Designing a nanobody against an HMA domain

The target was an HMA domain-containing protein from Chloroflexota: MTRKTYIISDMHCSSCVMRLEALEDSLPGVQRVSASYQKQTLQVDFDEQTLSEEQFLAAVEQLGYHPQQK

The starting binder was a nanobody of 121 residues: QVQLVESGGGLVQAGGSLRLSCAASGFTISVWRMEWYRQAPGKEREGLGYISASGHGTRYADSVKGRFTISRDNAKNTVYLQMNSLKPEDTAVYYCNVLKIIGPVILADYWGQGTQVTVSA

Backbone model:
């Protein structure tokens, strides 16, 4: 189980948080997603054997956000 | 074909109650997180909360916590939003949403057409 934190500077509202956190139930291998539009951060706990970091970031980009390494 | 259809909106007096339905077809809601949103004219879309498929329960935005309840009936493939103690600021179009995976890390975002709720003073 791996934890990563990203900066998402284009996350501007509370509905953005809820949409990003929906990845928790949509992507196999994701245990937890926690977003804060106030901090503009996204934290993910995921199983590297099921989901790669690159795959998680691609999903974030599909939702329209541009994550950066912290 | 995935569809979400909201119903149950209407005009209600402040302090009243209303129950919205989100009928799903083309997939089984029992294995997906189902979410409710609303949008009033001239305002940003607001996330209201969700119900988890895995039995993790429900979560609510502070603006509706204690007044709104999300539930589901898997046999009817329908999600509900029970709204109590309604206020004029709850006036909005209400939407249900599901974010599904449809391929290797390919996401599909499905929304209903919305149902109007109007709360009069």
């Amino acid at each position: 189980m791996t934890r990563k934190t990203y900066i998402i500077s284009d996350m501007h509202c509370s509905s953005c948080v809820m949409r990003l956190e929906a990845l928790e139930d949509s992507l196999p291998g994701v245990q937890r997603v926690s977003a804060s539009y106030q901090k503009q951060t996204l934290q993910v706990d995921f199983d590297e054997q099921t989901l790669s970091e690159e795959q998680f970031l691609a999903a974030v980009e599909q939702l329209g956000y541009h994550p950066q390494q912290k | 074909q995935v569809q979400l259809v909201e119903s149950g909106g209407g005009l209600v007096q402040a302090g009243g109650s209303l129950r919205l339905s989100c009928a799903a077809s083309g997939f089984t809601i029992s294995v997906w997180r189902m979410e409710w949103y609303r949008q009033a004219p001239g305002k940003e879309r607001e996330g209201l909360g969700y119900i988890s498929a895995s039995g993790h329960g429900t979560r609510y935005a502070d603006s509706v916590k204690g007044r709104f309840t999300i539930s589901r009936d898997n046999a009817k493939n329908t999600v509900y939003l029970q709204m109590n103690s309604l206020k004029p600021e709850d006036t909005a179009v209400y939407y249900c949403n599901v974010l599904k995976i449809i391929g290797p890390v390919i996401l599909a975002d499905y929304w209903g057409q919305g149902t109007q709720v109007t709360v009069s003073a």

The site centred on a target helix offering Met18, Arg19 and the acidic Glu21, Glu24 and Asp25, beside a second helix bearing Ala59, Gln62 and Leu63. The nanobody's framework lay against Ser15, Met18 and Arg19, CDR1 and CDR2 faced the acids, and CDR3 reached across to the second helix.

Numbering is sequential along each chain and follows no antibody scheme. All mutations were in the binder, and the residues they touched belong to the target. Every structure and binding outcome here was predicted by a computer model, and none was measured.

Mutant 1. Val105→Tyr and Ala108→Pro altered CDR3, where Val105 had rested on Gln55 and made a backbone hydrogen bond to Gln62, and Ala108 had no stable contact. The mutant ranked worse than the start and was dropped. Tyr105 only grazed Gln62, while the binder's Pro104 and Ile106 took up backbone bonds to it, suggesting that the loop had slipped.

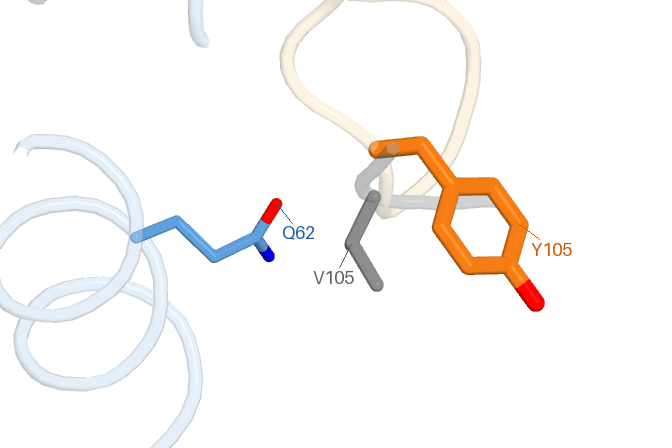
Val105→Tyr near target Gln62, with the old binder overlaid on the new pose, the old side chain gray, the new one orange and the target blue. Dashes in these pictures mark polar contacts in a single prediction; the text goes by what most predictions agree on, which may be fewer bonds.

Mutant 2. Tyr50→Trp changed a CDR2 residue lying against Met18, and Leu107→Val shortened a CDR3 residue nestled among Ala59, Gln62 and Leu63. The model judged this pair less likely to bind. Neither replacement kept a stable contact. Valine may have been too short to reach, though the tryptophan could equally have been responsible.

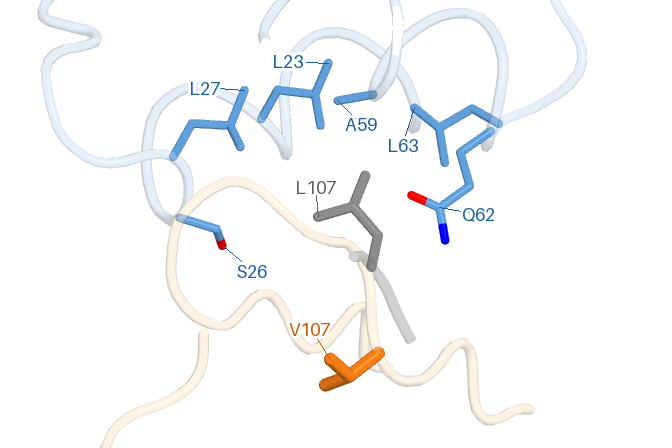
Leu107→Val with target Leu23, Ser26, Leu27, Ala59, Gln62 and Leu63.

Mutant 3. Tyr50→Lys removed the ring on Met18, and Leu99→Thr replaced a CDR3 side chain touching Ala22, Ser26 and Leu63. Predicted binding was far worse. The model could not place the binder reliably, perhaps because polar groups now faced largely hydrophobic patches.

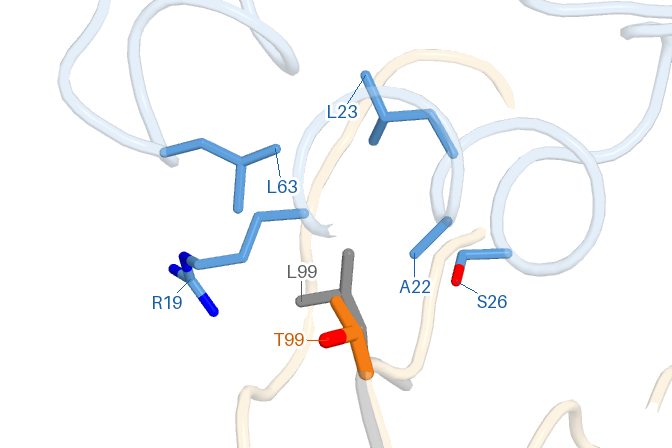
Leu99→Thr overlaid on the earlier pose, with target Arg19, Ala22, Leu23, Ser26 and Leu63.

Mutant 4. Gly47→Thr and Gly49→Met enlarged framework residues that skimmed Met18. They came with Ile106→Leu, at the edge of Gln62, and Asp109→Trp, which removed a salt bridge to Arg19. The mutant ranked far lower, and no dependable pose emerged. Added bulk may have crowded the target helix, but no single mutation could be blamed.

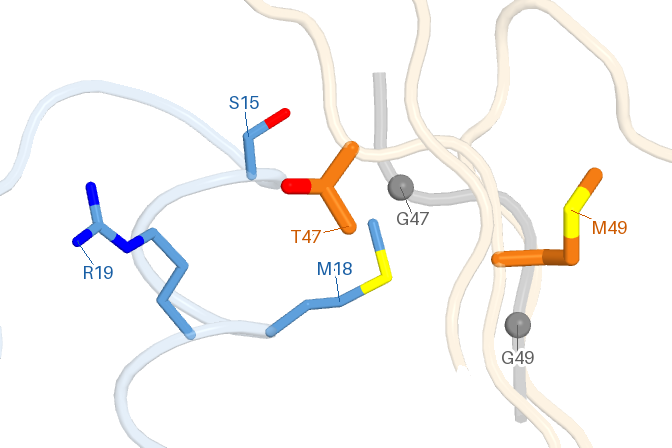
Gly47→Thr and Gly49→Met with target Ser15, Met18 and Arg19.

Mutant 5. Leu48→His changed a framework residue that only brushed Met18. The ranking was essentially unchanged, so the start remained the running best. Histidine was just as peripheral, which probably explains the indifference.

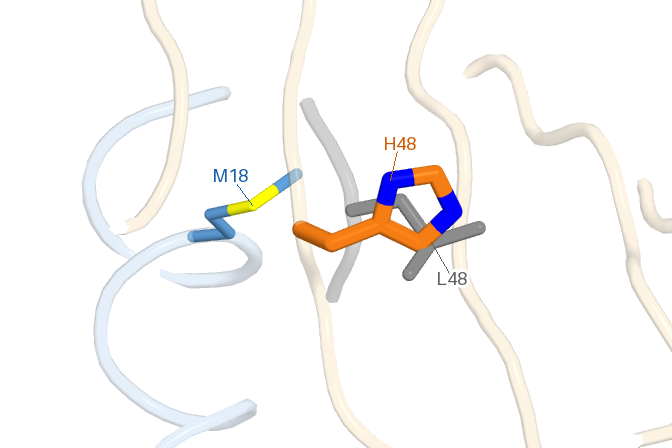
Leu48→His beside target Met18.

Mutant 6. Ser52→Arg in CDR2 was combined with Leu99→Ile, Ile101→Pro and Asp109→Gln in CDR3. Ser52 had grazed Asp25 and Ile101 the stretch from Ser26 to Pro28, while Leu99 and Asp109 held their original contacts. This mutant ranked better and became the running best. Arg52 formed salt bridges with Glu24 and Asp25, Ile99 stayed on Ser26 and Leu63, Pro101 brushed Ser26, and Gln109 hydrogen-bonded to Arg19. A long, positive side chain plausibly suited the acidic patch, although this comparison could not divide the credit.

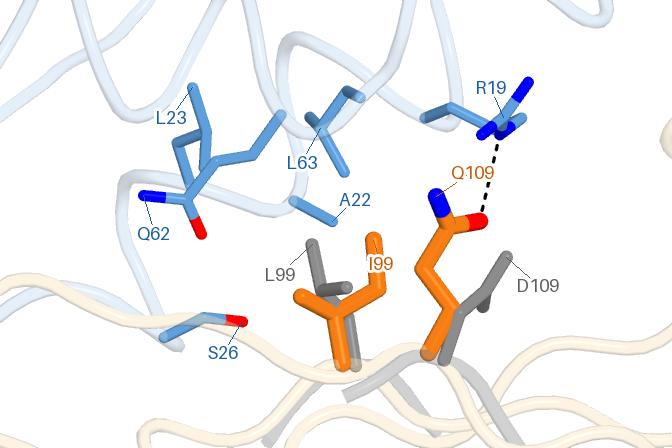
Leu99→Ile and Asp109→Gln with target Arg19, Ala22, Leu23, Ser26, Gln62 and Leu63.

Mutant 7. Ile99→Trp enlarged the residue lying on Ser26 and Leu63. It was predicted to bind worse. Tryptophan reached Arg19, Ala22 and Leu63 but left Ser26, and the binder's Arg52 lost its bridge to Asp25. The large ring probably nudged the surrounding interface out of place.

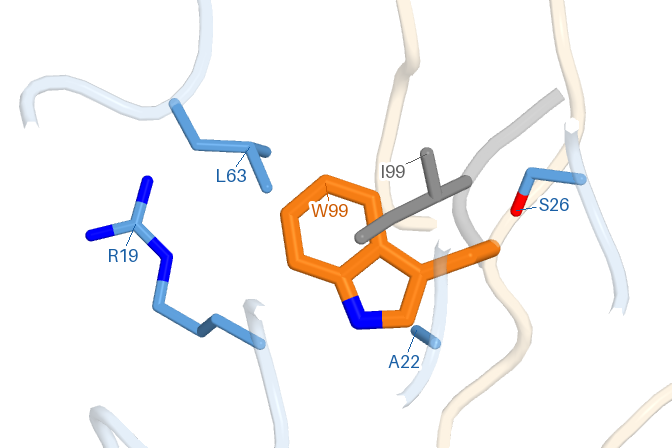
Ile99→Trp with target Arg19, Ala22, Ser26 and Leu63.

Mutant 8. Arg52→Ser and Pro101→Ile restored starting residues, replacing the arginine paired with Glu24 and Asp25 and the proline near Ser26. The mutant ranked lower. Ile101 settled against Pro28, but Ser52 merely grazed Asp25, so the missing salt bridges were the likeliest cost.

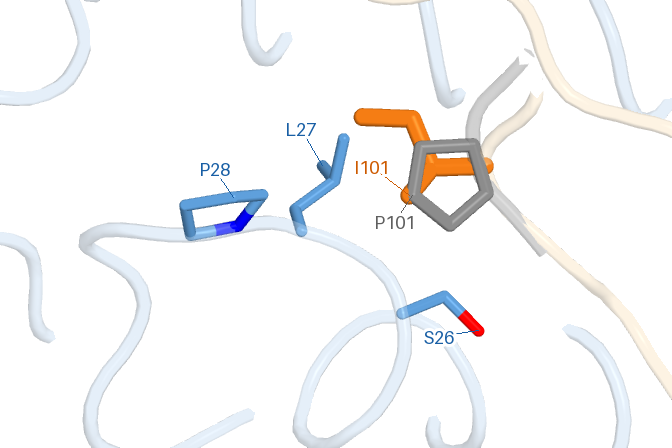
Pro101→Ile with target Ser26, Leu27 and Pro28.

Mutant 9. Arg52→Thr changed only the residue bridging Glu24 and Asp25. By the model, the mutant was far less likely to bind. Threonine hardly reached Asp25, and the binder's Arg33 also lost its bridge to Glu24. This single mutation showed that Arg52 mattered, most likely through its charge and reach.

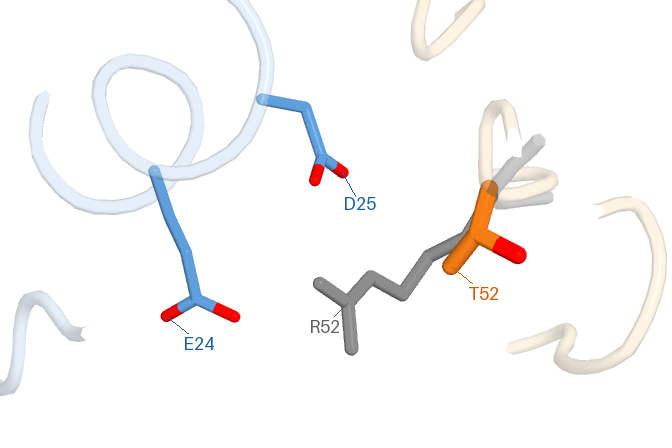
Arg52→Thr with target Glu24 and Asp25.

Mutant 10. Leu48→Phe, Arg52→Ala, Val105→Ile and Leu107→Tyr came together. The old residues had respectively brushed Met18, bridged the acids, touched Gln55 and Gln62, and touched Ala59 and Gln62. The combination ranked worse. In a shifted pose, Phe48 stayed peripheral, Ile105 met Leu27 and Gln62, and Tyr107 met Ser26. These contacts apparently did not make up for the salt bridges that alanine could not form.

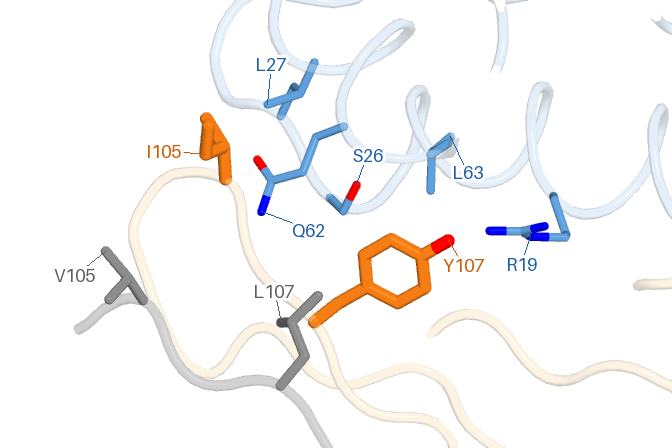
Leu107→Tyr and Val105→Ile with target Arg19, Ser26, Leu27, Gln62 and Leu63, the old binder overlaid on the new pose.

Mutant 11. Ile99→Leu and Leu107→Met exchanged hydrophobic residues, the first on Ser26 and Leu63, the second on Ala59. The model predicted weaker binding. Leu99 added Ala22 and Met107 moved to Leu23 and Ser26, while the binder's Arg52 let go of Asp25. Even conservative CDR3 changes seemed able to disturb the charge pairing in CDR2.

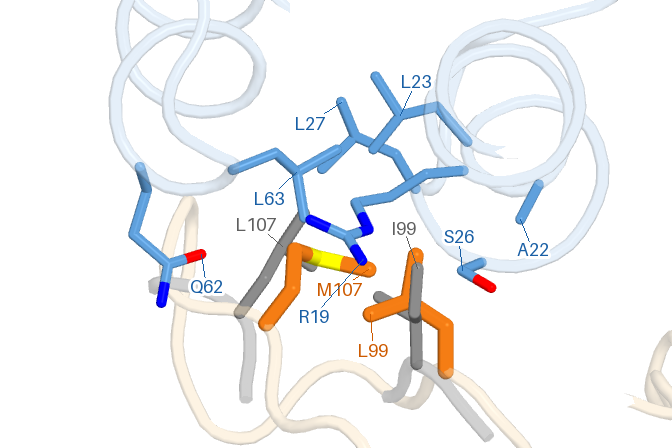
Leu107→Met and Ile99→Leu with target Arg19, Ala22, Leu23, Ser26, Leu27, Gln62 and Leu63.

Mutant 12. Leu48→Phe and Tyr50→Trp enlarged residues near and on Met18, alongside Pro101→Lys near Ser26 and Leu107→Ile on Ala59. The mutant ranked far worse and had no trustworthy pose to explain why. Like mutant 2, it paired tryptophan at 50 with a β-branched residue at 107, leaving both suspect.

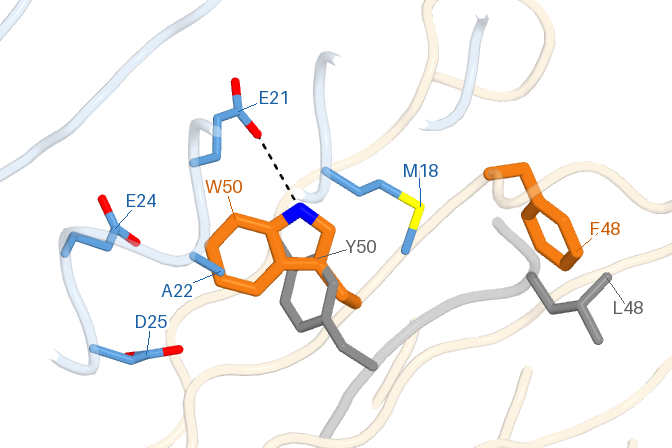
Tyr50→Trp and Leu48→Phe with target Met18, Glu21, Ala22, Glu24 and Asp25.

Mutant 13. Ala108→Pro, tried alone, changed a CDR3 residue with no stable target contact. The mutant ranked higher and became the running best. Proline made no stable contact either, but the pose shifted: the binder's Tyr50 gained a hydrogen bond to Glu21, Gly47 made a backbone bond to Ser14, and Ile99 left Ser26. Proline restricts the backbone, so it probably acted by reshaping the loop.

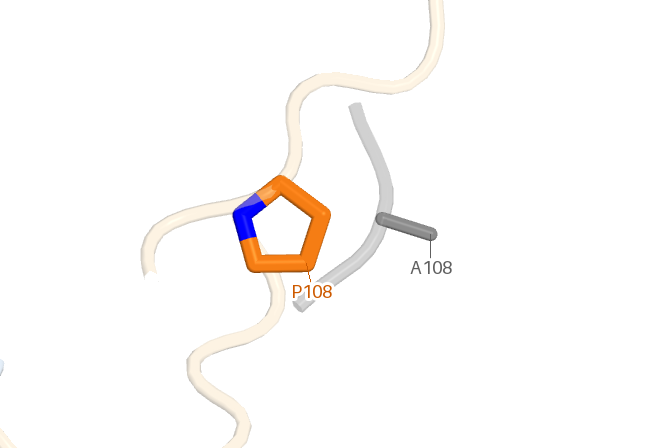
Ala108→Pro with the old binder overlaid on the new pose and no target residue near enough to draw.

Mutant 14. Tyr50→Gly and Ala53→Gly trimmed CDR2, where Tyr50 now touched Met18 and hydrogen-bonded to Glu21 and Glu24, and Ala53 lay on Asp25. Ile99→Phe and Gly103→Asp changed residues grazing Ala22 and Ser26, respectively. Predicted binding fell sharply. Phe99 settled on Ala22 and Asp103 stayed marginal, but Gly50 lost all stable contact and Gly53 only skimmed Asp25. Stripping CDR2 was the likeliest cause.

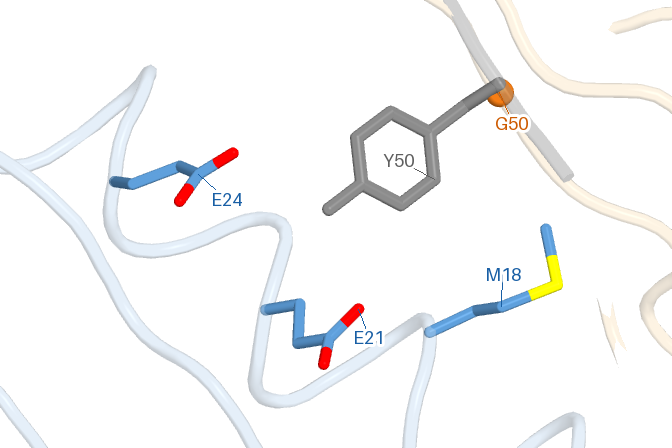
Tyr50→Gly with target Met18, Glu21 and Glu24.

Mutant 15. Ala53→Asn changed the residue against Asp25, and Val105→Tyr the one now against Ala59 and Gln62. The model rated this mutant more likely to bind, making it the running best. Asn53 added a hydrogen bond to the backbone of Asp25, and Tyr105 kept valine's partners, presumably with more surface. Either could have helped. Tyr105 and Pro108 had ranked worse together in mutant 1, so their value seemed to depend on the rest of the binder.

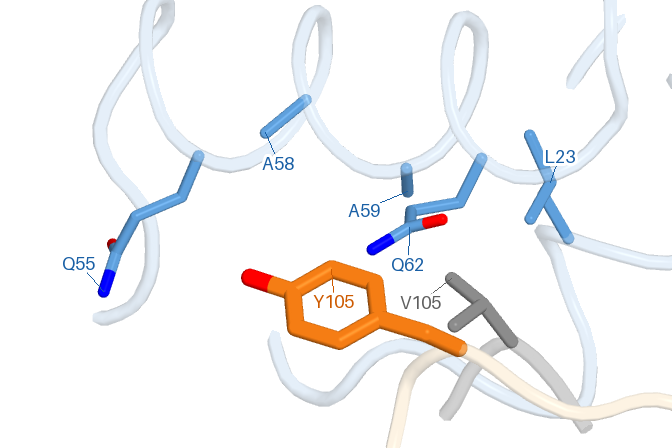
Val105→Tyr with target Leu23, Gln55, Ala58, Ala59 and Gln62.

Mutant 16. Tyr105→Asn replaced the ring on Ala59 and Gln62, and Gln109→Asp the side chain against Arg19. The mutant ranked far lower. Neither new residue held a stable contact, and aspartate did not recover its original salt bridge. Both shorter side chains probably fell out of reach in this pose.

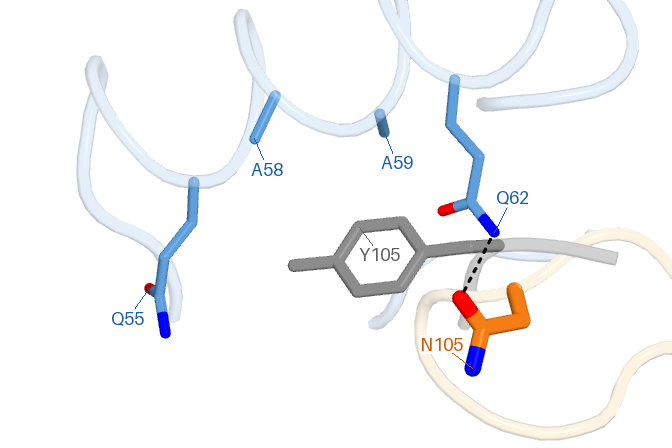
Tyr105→Asn with target Gln55, Ala58, Ala59 and Gln62.

The best design overall was mutant 15, which ranked far better than the start and had a confidently predicted interface. It carried Ser52→Arg, Ala53→Asn, Leu99→Ile, Ile101→Pro, Val105→Tyr, Ala108→Pro and Asp109→Gln.

Its sequence was: QVQLVESGGGLVQAGGSLRLSCAASGFTISVWRMEWYRQAPGKEREGLGYIRNSGHGTRYADSVKGRFTISRDNAKNTVYLQMNSLKPEDTAVYYCNVIKPIGPYILPQYWGQGTQVTVSA

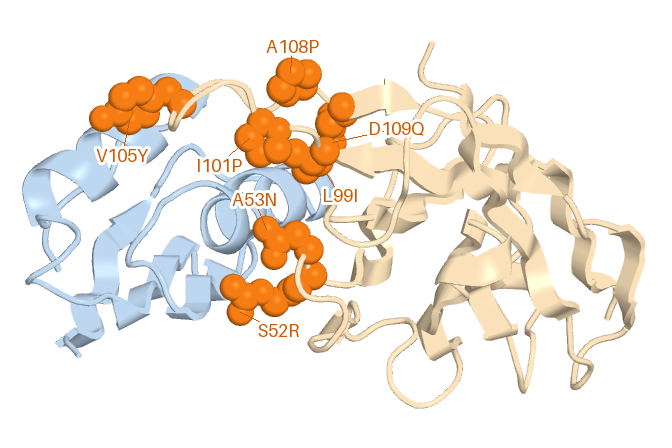
The final complex, with the target pale blue, the binder pale orange and side chains that differ from the start as orange spheres.

The predictions favored long, positive side chains facing the target's Glu21, Glu24 and Asp25, supplied by the binder's Arg33, Arg59 and, best supported, Arg52. Around them, Tyr50 offered a ring to Met18 and hydrogen bonds to the acids, Asn53 bonded to Asp25, and framework Glu35 and Tyr37 covered Met18. In CDR3, the favored design placed an aromatic at 105 on Ala59 and Gln62, leucine at 107 among Ala22, Leu23 and Leu63, and glutamine at 109 along Arg19, with proline at 108 helping indirectly.

The predictions argued against short, neutral residues at 52 and tryptophan at 99. Replacing Tyr50 or Leu107, or enlarging Gly47 and Gly49, also accompanied lower rankings, though only ever in combination with other mutations.